# Mutating a nanobody against a bacterial UBP-type domain

The target was a bacterial UBP-type domain-containing protein, or possibly one domain of it.

Target sequence: MLNERCIHIKALATMKHPKRRECEECVQIGAEWVHLRTCQECGGTRCCDSSPRKHASKHARATKHPVIASAGPGERWLYCYPDDAFAEY

Starting nanobody, numbered sequentially: EVQLVESGGRLVRTGGSLRLSCAASGRTFGTKVMGWFRQAPGKEREVVAAIYRRSGNTWHADFVKGRFTISRDNAKNTVYLQMNSLKPEDTAVYYCAAKDEINPLRDYDYWGQGTQVTVSS

In silico complex, binder last:
């Protein structure tokens, strides 16, 4: 019942997966990342908040795209920024 | 750079209640998630509950739903675990943990030393 209040996660029909295992913004500037997240609205893959540039959370703030998925191998979880909601799939 | 100190663990009878506390100190500004883990003898450490510090949103493992509740007091940099309807299977060392990432289930950065909870029949 944890996600009953998060309509953004509930609205996802299919999962978007990374096209490449890289942060699309870090590669443009030669920056490094720690972990990767894939936006479930636009499909872009960006670095996590443990990374120096924090591109995924900056993107979510700028675009209001609510949900990311982990792009880590074997990881099957979602996070919704506005709702602070976590779900496994 | 973040220190966590648990307290409140003790011996209780089956059906009893306990509240565990975890005080955080140091550079707590960047931590996003705090959680409680437990480890029973001969078992792997497992996540019990987690809370997002900013929003107060919580996650609880299925095996404790309806019985345990995580909460926080951000003014004191403290999280709590209220444990009700305790069973002998809840006997474990309980650990407080914190991380500056959003996944509440694993890979926590900071850990307390643990507090023993023992539930007798």
């Amino acid at each position: 019942m944890l996600n009953e209040r998060c309509i953004h996660i509930k609205a996802l029909a299919t999962m978007k997966h990374p096209k490449r295992r890289e942060c699309e913004e870090c590669v443009q500037i030669g920056a490094e990342w720690v972990h990767l997240r894939t936006c479930q609205e636009c499909g872009g893959t960006r670095c996590c908040d443990s990374s120096p540039r924090k591109h995924a959370s900056k993107h979510a703030r700028a675009t209001k795209h609510p949900v990311i998925a982990s792009a880590g191998p074997g990881e099957r979880w979602l996070y919704c920024y506005p709702d602070d909601a976590f779900a496994e799939y | 750079e973040v220190q966590l100190v648990e307290s409140g663990g003790r011996l209780v009878r089956t059906g009893g209640s306990l509240r565990l506390s975890c005080a955080a100190s140091g550079r707590t500004f960047g931590t996003k998630v705090m959680g409680w883990f437990r480890q029973a003898p001969g078992k792997e450490r497992e996540v019990v509950a987690a809370i997002y510090r900013r929003s107060g949103n919580t996650w609880h493992a299925d095996f404790v739903k309806g019985r345990f509740t995580i909460s926080r007091d951000n003014a004191k940099n403290t999280v709590y675990l209220q444990m009700n309807s305790l069973k002998p299977e809840d006997t474990a060392v309980y650990y407080c943990a914190a991380k500056d990432e959003i996944n509440p289930l694993r890979d926590y950065d900071y850990w307390g030393q643990g507090t023993q909870v023992t539930v007798s029949s």

All structures and effects came from comparing computer-predicted complexes, and none was measured.

## 1. S55→K + N103→L

The binder's S55, in CDR2, lay against target D84 and hydrogen-bonded to it, while N103, in CDR3, rested on target W77. Binding-wise, the mutant was predicted to be severely impaired. It could not be placed reliably on the target, and neither mutation could be blamed alone. The starting design remained the parent, the best design so far.

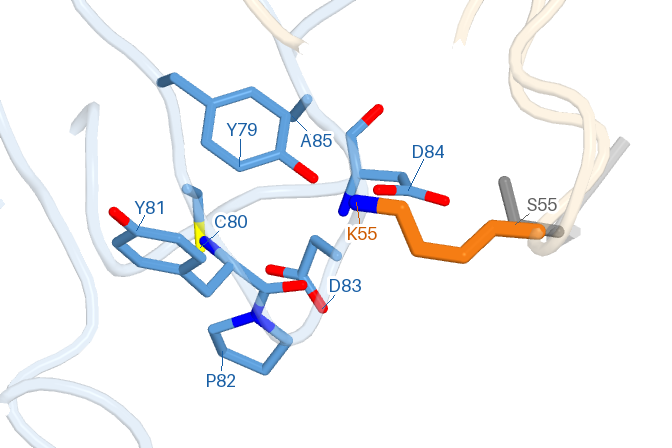
S55→K laid onto the parent's pose near target D83 and D84, with the old side chain gray, the new one orange and target residues blue. Each close-up shows one of several predicted models, with close polar atoms joined by dashes; the text goes by what most predictions agree on, which may be fewer bonds.

## 2. Y52→F + E101→D

Binder Y52, in CDR2, touched target Y79 and D84. In CDR3, E101 formed a salt bridge with target R37 and contacted the target's C48–S50 loop. Introducing both mutations raised predicted binding greatly, and this mutant became the parent.

F52 added contact with target F86, while binder W59 gained target F86 and E88. D101 kept the salt bridge and hydrogen-bonded to the target's S50 side chain, despite nearing the like-charged D49. Dropping the hydroxyl may have suited the aromatic patch, and a shorter acid the loop, but the two effects were not separated.

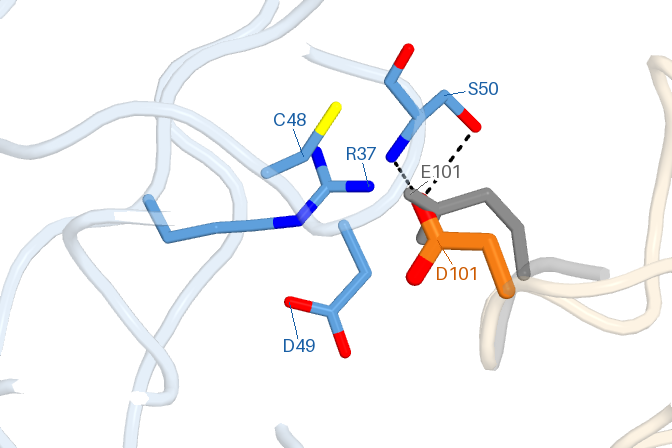
E101→D beside target R37, C48, D49 and S50.

## 3. F52→M

The binder's F52 ring sat against target Y79, D84 and F86. With methionine there, the modelled hold on the target was far looser. No dependable pose emerged; a flexible chain was probably a poor substitute for a flat ring.

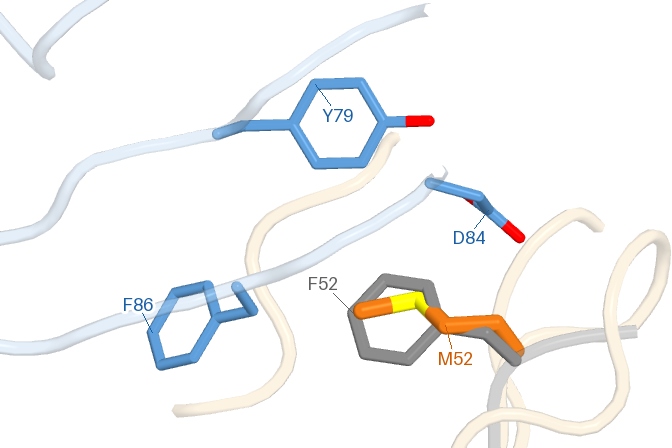
F52→M with target Y79, D84 and F86.

## 4. N103→D

Binder N103 leaned on target W77. In predicted binding, the aspartate mutant was improved, and it became the parent. D103 still touched W77 but brought a negative charge near target E75, so its contacts did not explain the gain.

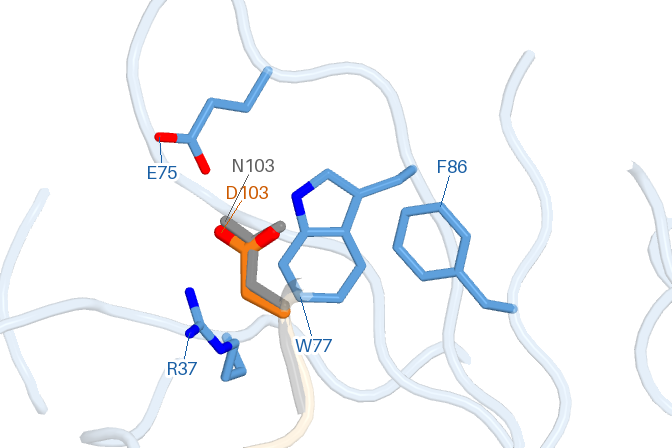
N103→D among target R37, E75, W77 and F86.

## 5. F52→S + R106→Q

Binder F52 contacted target Y79, D84 and F86, and R106, in CDR3, formed a salt bridge with target E75. Introducing the pair lowered computed binding sharply. S52 hydrogen-bonded to D84 but left both target rings, and Q106 made only a hydrogen bond to E75. Lost aromatic packing, lost charge pairing or both could have been responsible.

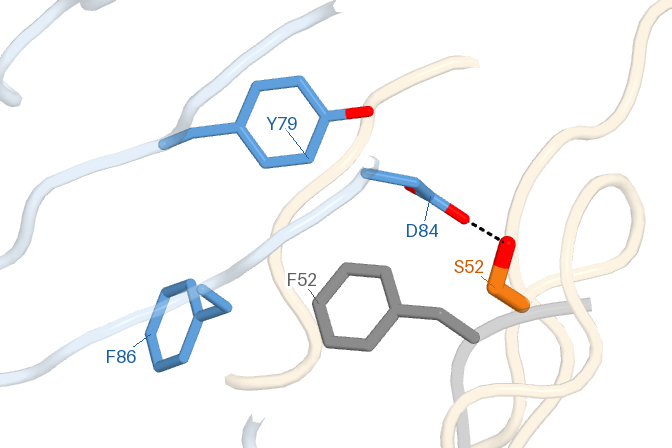
F52→S near target Y79, D84 and F86.

## 6. N57→R + D103→G

Binder N57, in CDR2, hydrogen-bonded to the backbone of target D83 and D84, and D103 lay on target W77. The predicted effect was a much looser hold. R57 gained a salt bridge with target E4, but G103 only grazed W77, and binder F52 lost target Y79 and F86. The lost packing probably outweighed the new bridge.

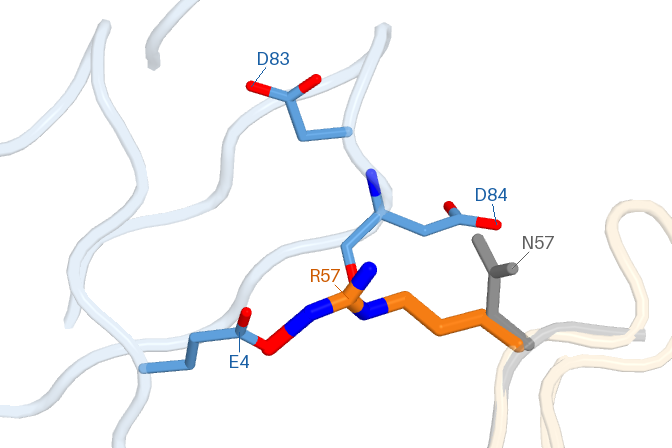
N57→R with target E4, D83 and D84, the parent laid onto the mutant's pose.

## 7. D101→S

Binder D101 hydrogen-bonded to the backbone of target D49 and S50, and to the S50 side chain. Binding-wise, the serine mutant was predicted to be badly impaired. S101 scarcely reached that loop, and the salt bridge from K32 in CDR1 to target D49 disappeared. Serine seemed too small to replace the carboxylate's network.

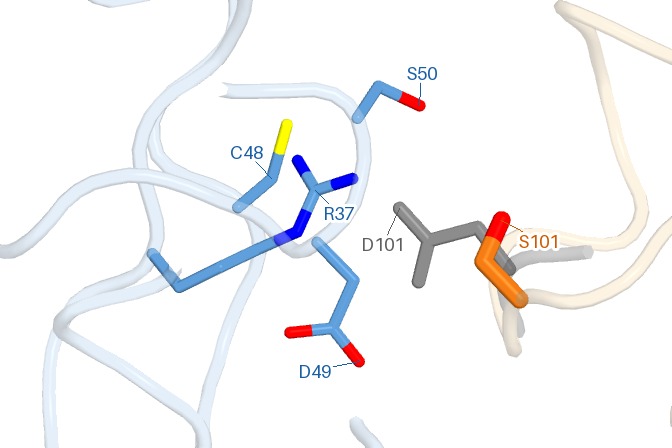
D101→S beside target R37, D49 and S50.

## 8. D103→Y

Binder D103 touched target W77, close to E75. Introducing tyrosine greatly lowered predicted binding. Y103 contacted target W77 and F86, but binder W59 lost target F86 and E88. The bulky ring may have gained its packing at W59's expense.

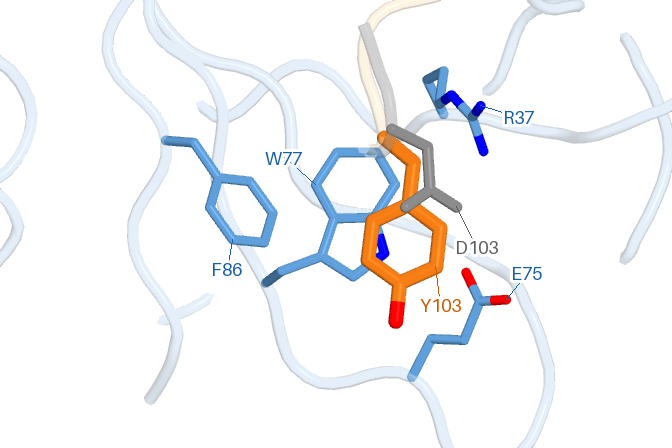
D103→Y among target R37, E75, W77 and F86.

## 9. N57→R + I102→P

Binder N57 held the target's D83–D84 backbone, and I102, in CDR3, nestled against target W77 and Y79. The modelled hold became far looser. R57 rested on target A85, P102 kept only Y79, and binder D101 lost its hydrogen bonds to target S50. Proline may have distorted CDR3, though it was not tried alone.

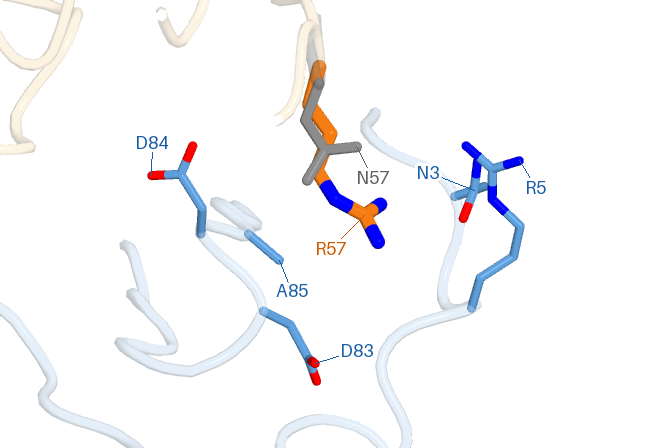
N57→R near target D83, D84 and A85.

## 10. S55→H + D101→R

Binder S55 made several hydrogen bonds with target D84, while D101 gripped target D49 and S50. For binding, this mutant was computed to be heavily impaired. It had no trustworthy pose. A long, positive side chain near target R37 was a plausible cause, but the histidine could also have contributed.

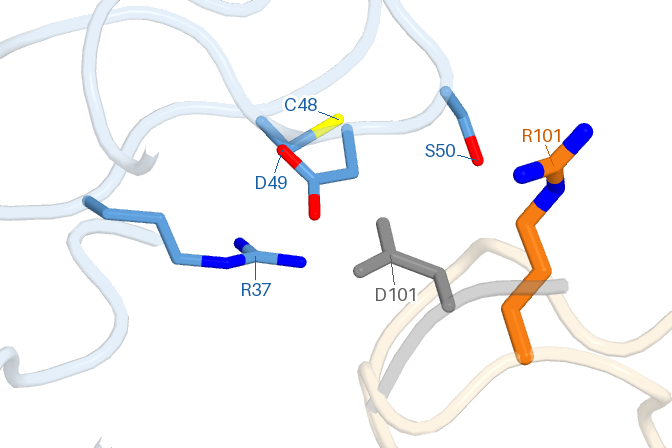
D101→R with target R37, D49 and S50.

## 11. W59→Y + I102→V

Binder W59, in CDR2, lay on target F86 and hydrogen-bonded to E88, and I102 touched target W77 and Y79. Introducing the two smaller residues lowered predicted binding. V102 kept both partners, but Y59 merely brushed E88, and binder D101 lost its bonds to target S50. Reduced reach at either position might have mattered.

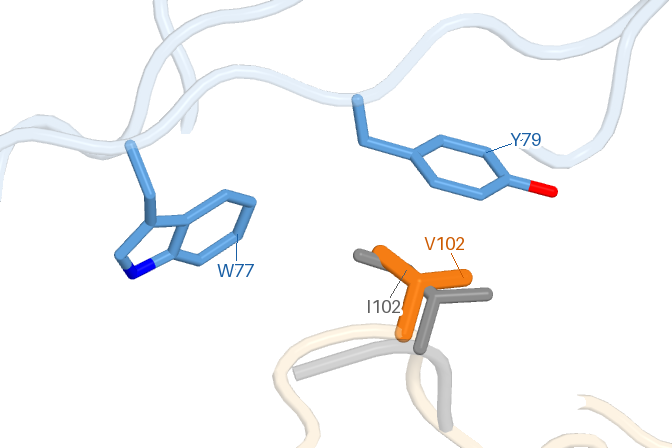
I102→V against target W77 and Y79.

## 12. F52→N

Binder F52 occupied the patch formed by target Y79, D84 and F86. With asparagine, the expected hold was much looser. No reliable placement was found; a small polar amide presumably offered the target's rings too little nonpolar surface.

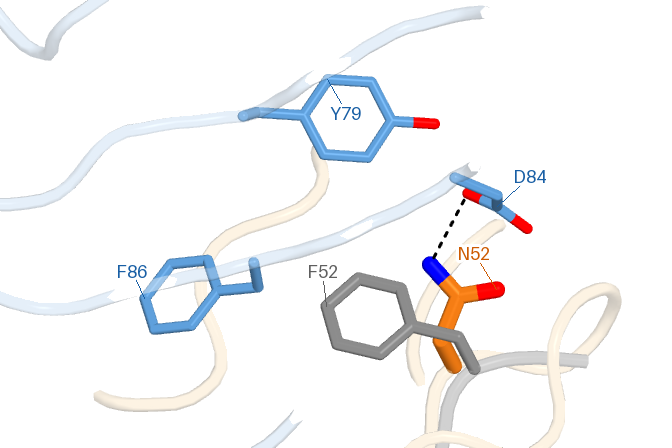
F52→N beside target Y79, D84 and F86.

## 13. F52→M

Methionine again replaced binder F52 against target Y79, D84 and F86, now in a parent carrying D103. Binding-wise, the mutant was predicted to be strongly impaired. M52 reached all three residues, so lost partners were not the explanation; ring shape and rigidity may have been.

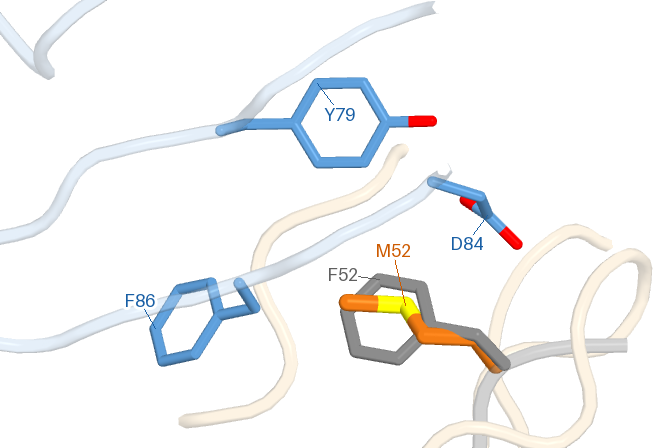
F52→M among target Y79, D84 and F86.

## 14. D103→S

Binder D103 sat on target W77 near E75. Introducing serine lowered modelled binding steeply. S103 still touched W77, but binder S55 and D101 lost hydrogen bonds to the target's backbone. Since asparagine also did less well, aspartate's charge may have helped position CDR3.

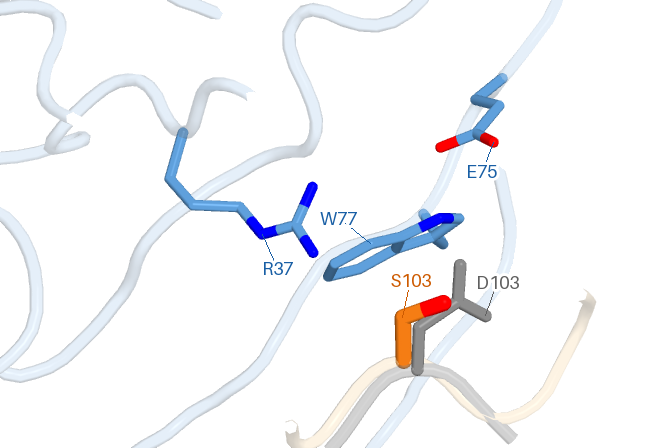
D103→S with target R37, E75 and W77.

## 15. N57→R + D101→E

Binder N57 bonded to the target's D83–D84 backbone, and D101 to target D49 and S50. The predicted result was a far looser hold. R57 reached the backbone of target E4 and D83. E101 formed a salt bridge with target R37 but lost the loop hydrogen bonds, suggesting that charge alone was insufficient.

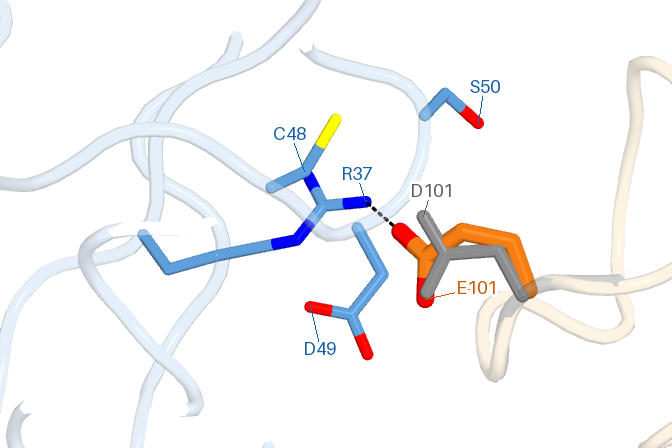
D101→E beside target R37, D49 and S50.

## 16. N57→R

Binder N57, which bonded to the target's D83–D84 backbone, was now mutated alone. Predicted binding was about unchanged, and the parent was kept. R57 traded those bonds for contact with target A85. This tolerance pointed to the accompanying mutations as the likelier culprits in mutants 6, 9 and 15.

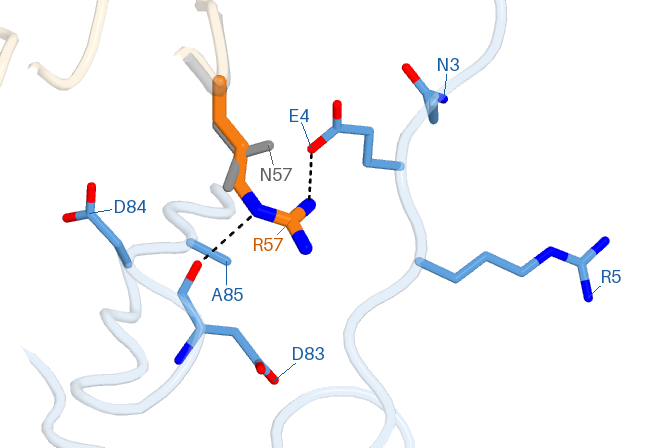
N57→R near target E4, D83, D84 and A85.

## 17. S55→K

Binder S55 hydrogen-bonded to target D84 through both side chain and backbone. Introducing lysine raised predicted binding, and this mutant became the parent. K55 kept its backbone bond and packing with D84, while binder R54 gained hydrogen bonds to target D84 and the P82 backbone. Positive charge may have suited this acidic region, although K55 formed no salt bridge. Mutant 1's loss therefore probably reflected N103→L or the different parent.

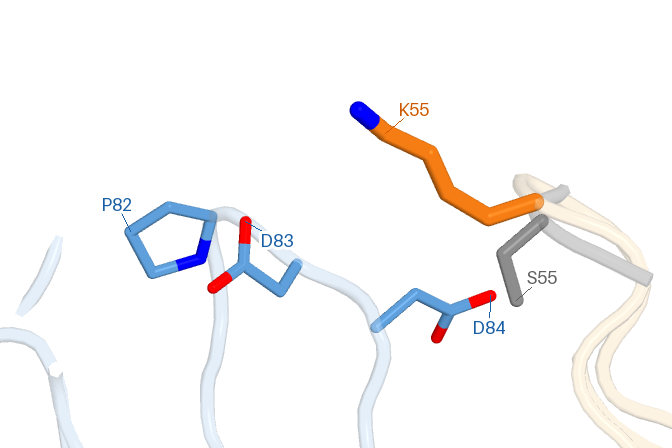
S55→K with target P82, D83 and D84.

## 18. F52→I

Binder F52 still pressed against target Y79, D84 and F86. With isoleucine, the computed hold was far looser. The pose was uncertain, but hydrophobicity without a ring appeared insufficient.

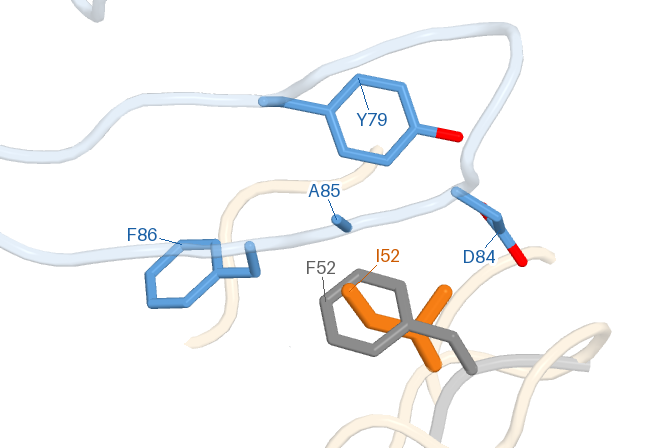
F52→I near target Y79, D84, A85 and F86.

## 19. F52→M

In the parent carrying K55, methionine replaced the binder ring that touched target Y79, D84 and F86. Binding-wise, the mutant was predicted to be impaired, and the parent stayed. M52 retained only Y79, and a new contact between binder L105 and target E88 apparently did not compensate.

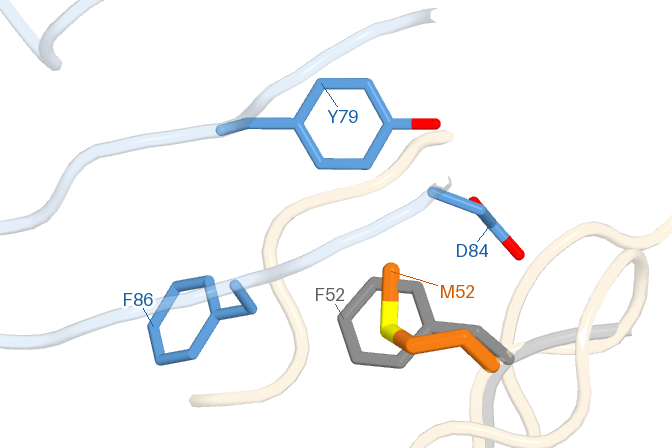
F52→M beside target Y79, D84 and F86.

## What the predictions favored

The best design was mutant 17, carrying Y52→F + S55→K + E101→D + N103→D, with predicted binding far above the starting design's.

Final sequence: EVQLVESGGRLVRTGGSLRLSCAASGRTFGTKVMGWFRQAPGKEREVVAAIFRRKGNTWHADFVKGRFTISRDNAKNTVYLQMNSLKPEDTAVYYCAAKDDIDPLRDYDYWGQGTQVTVSS

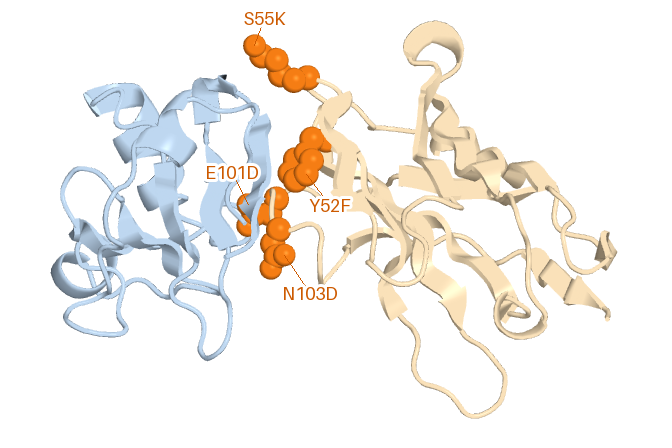
The final complex, with the target pale blue, the binder pale orange and side chains that differ from the start as orange spheres.

The predictions favored nonpolar cover for the target's W77, Y79 and F86, supplied by binder F52, W59, I102, P104 and L105. Position 52 did best with phenylalanine, and every non-aromatic replacement fared worse.

Around this patch, they favored aspartate at binder position 101, against the target's D49–S50 loop and R37, and at 103, beside target W77. Lysine suited position 55 near target D84, while position 57 accepted asparagine or arginine. The best design also kept salt bridges from binder K32 and R106 to target D49 and E75, respectively, though neither binder residue was mutated alone.

The changes to avoid were removing the ring at 52, serine at 101, and serine or tyrosine at 103. Longer side chains at 101, leucine or glycine at 103, and replacements of W59, I102 or R106 were also disfavored, but only on the evidence of double mutants.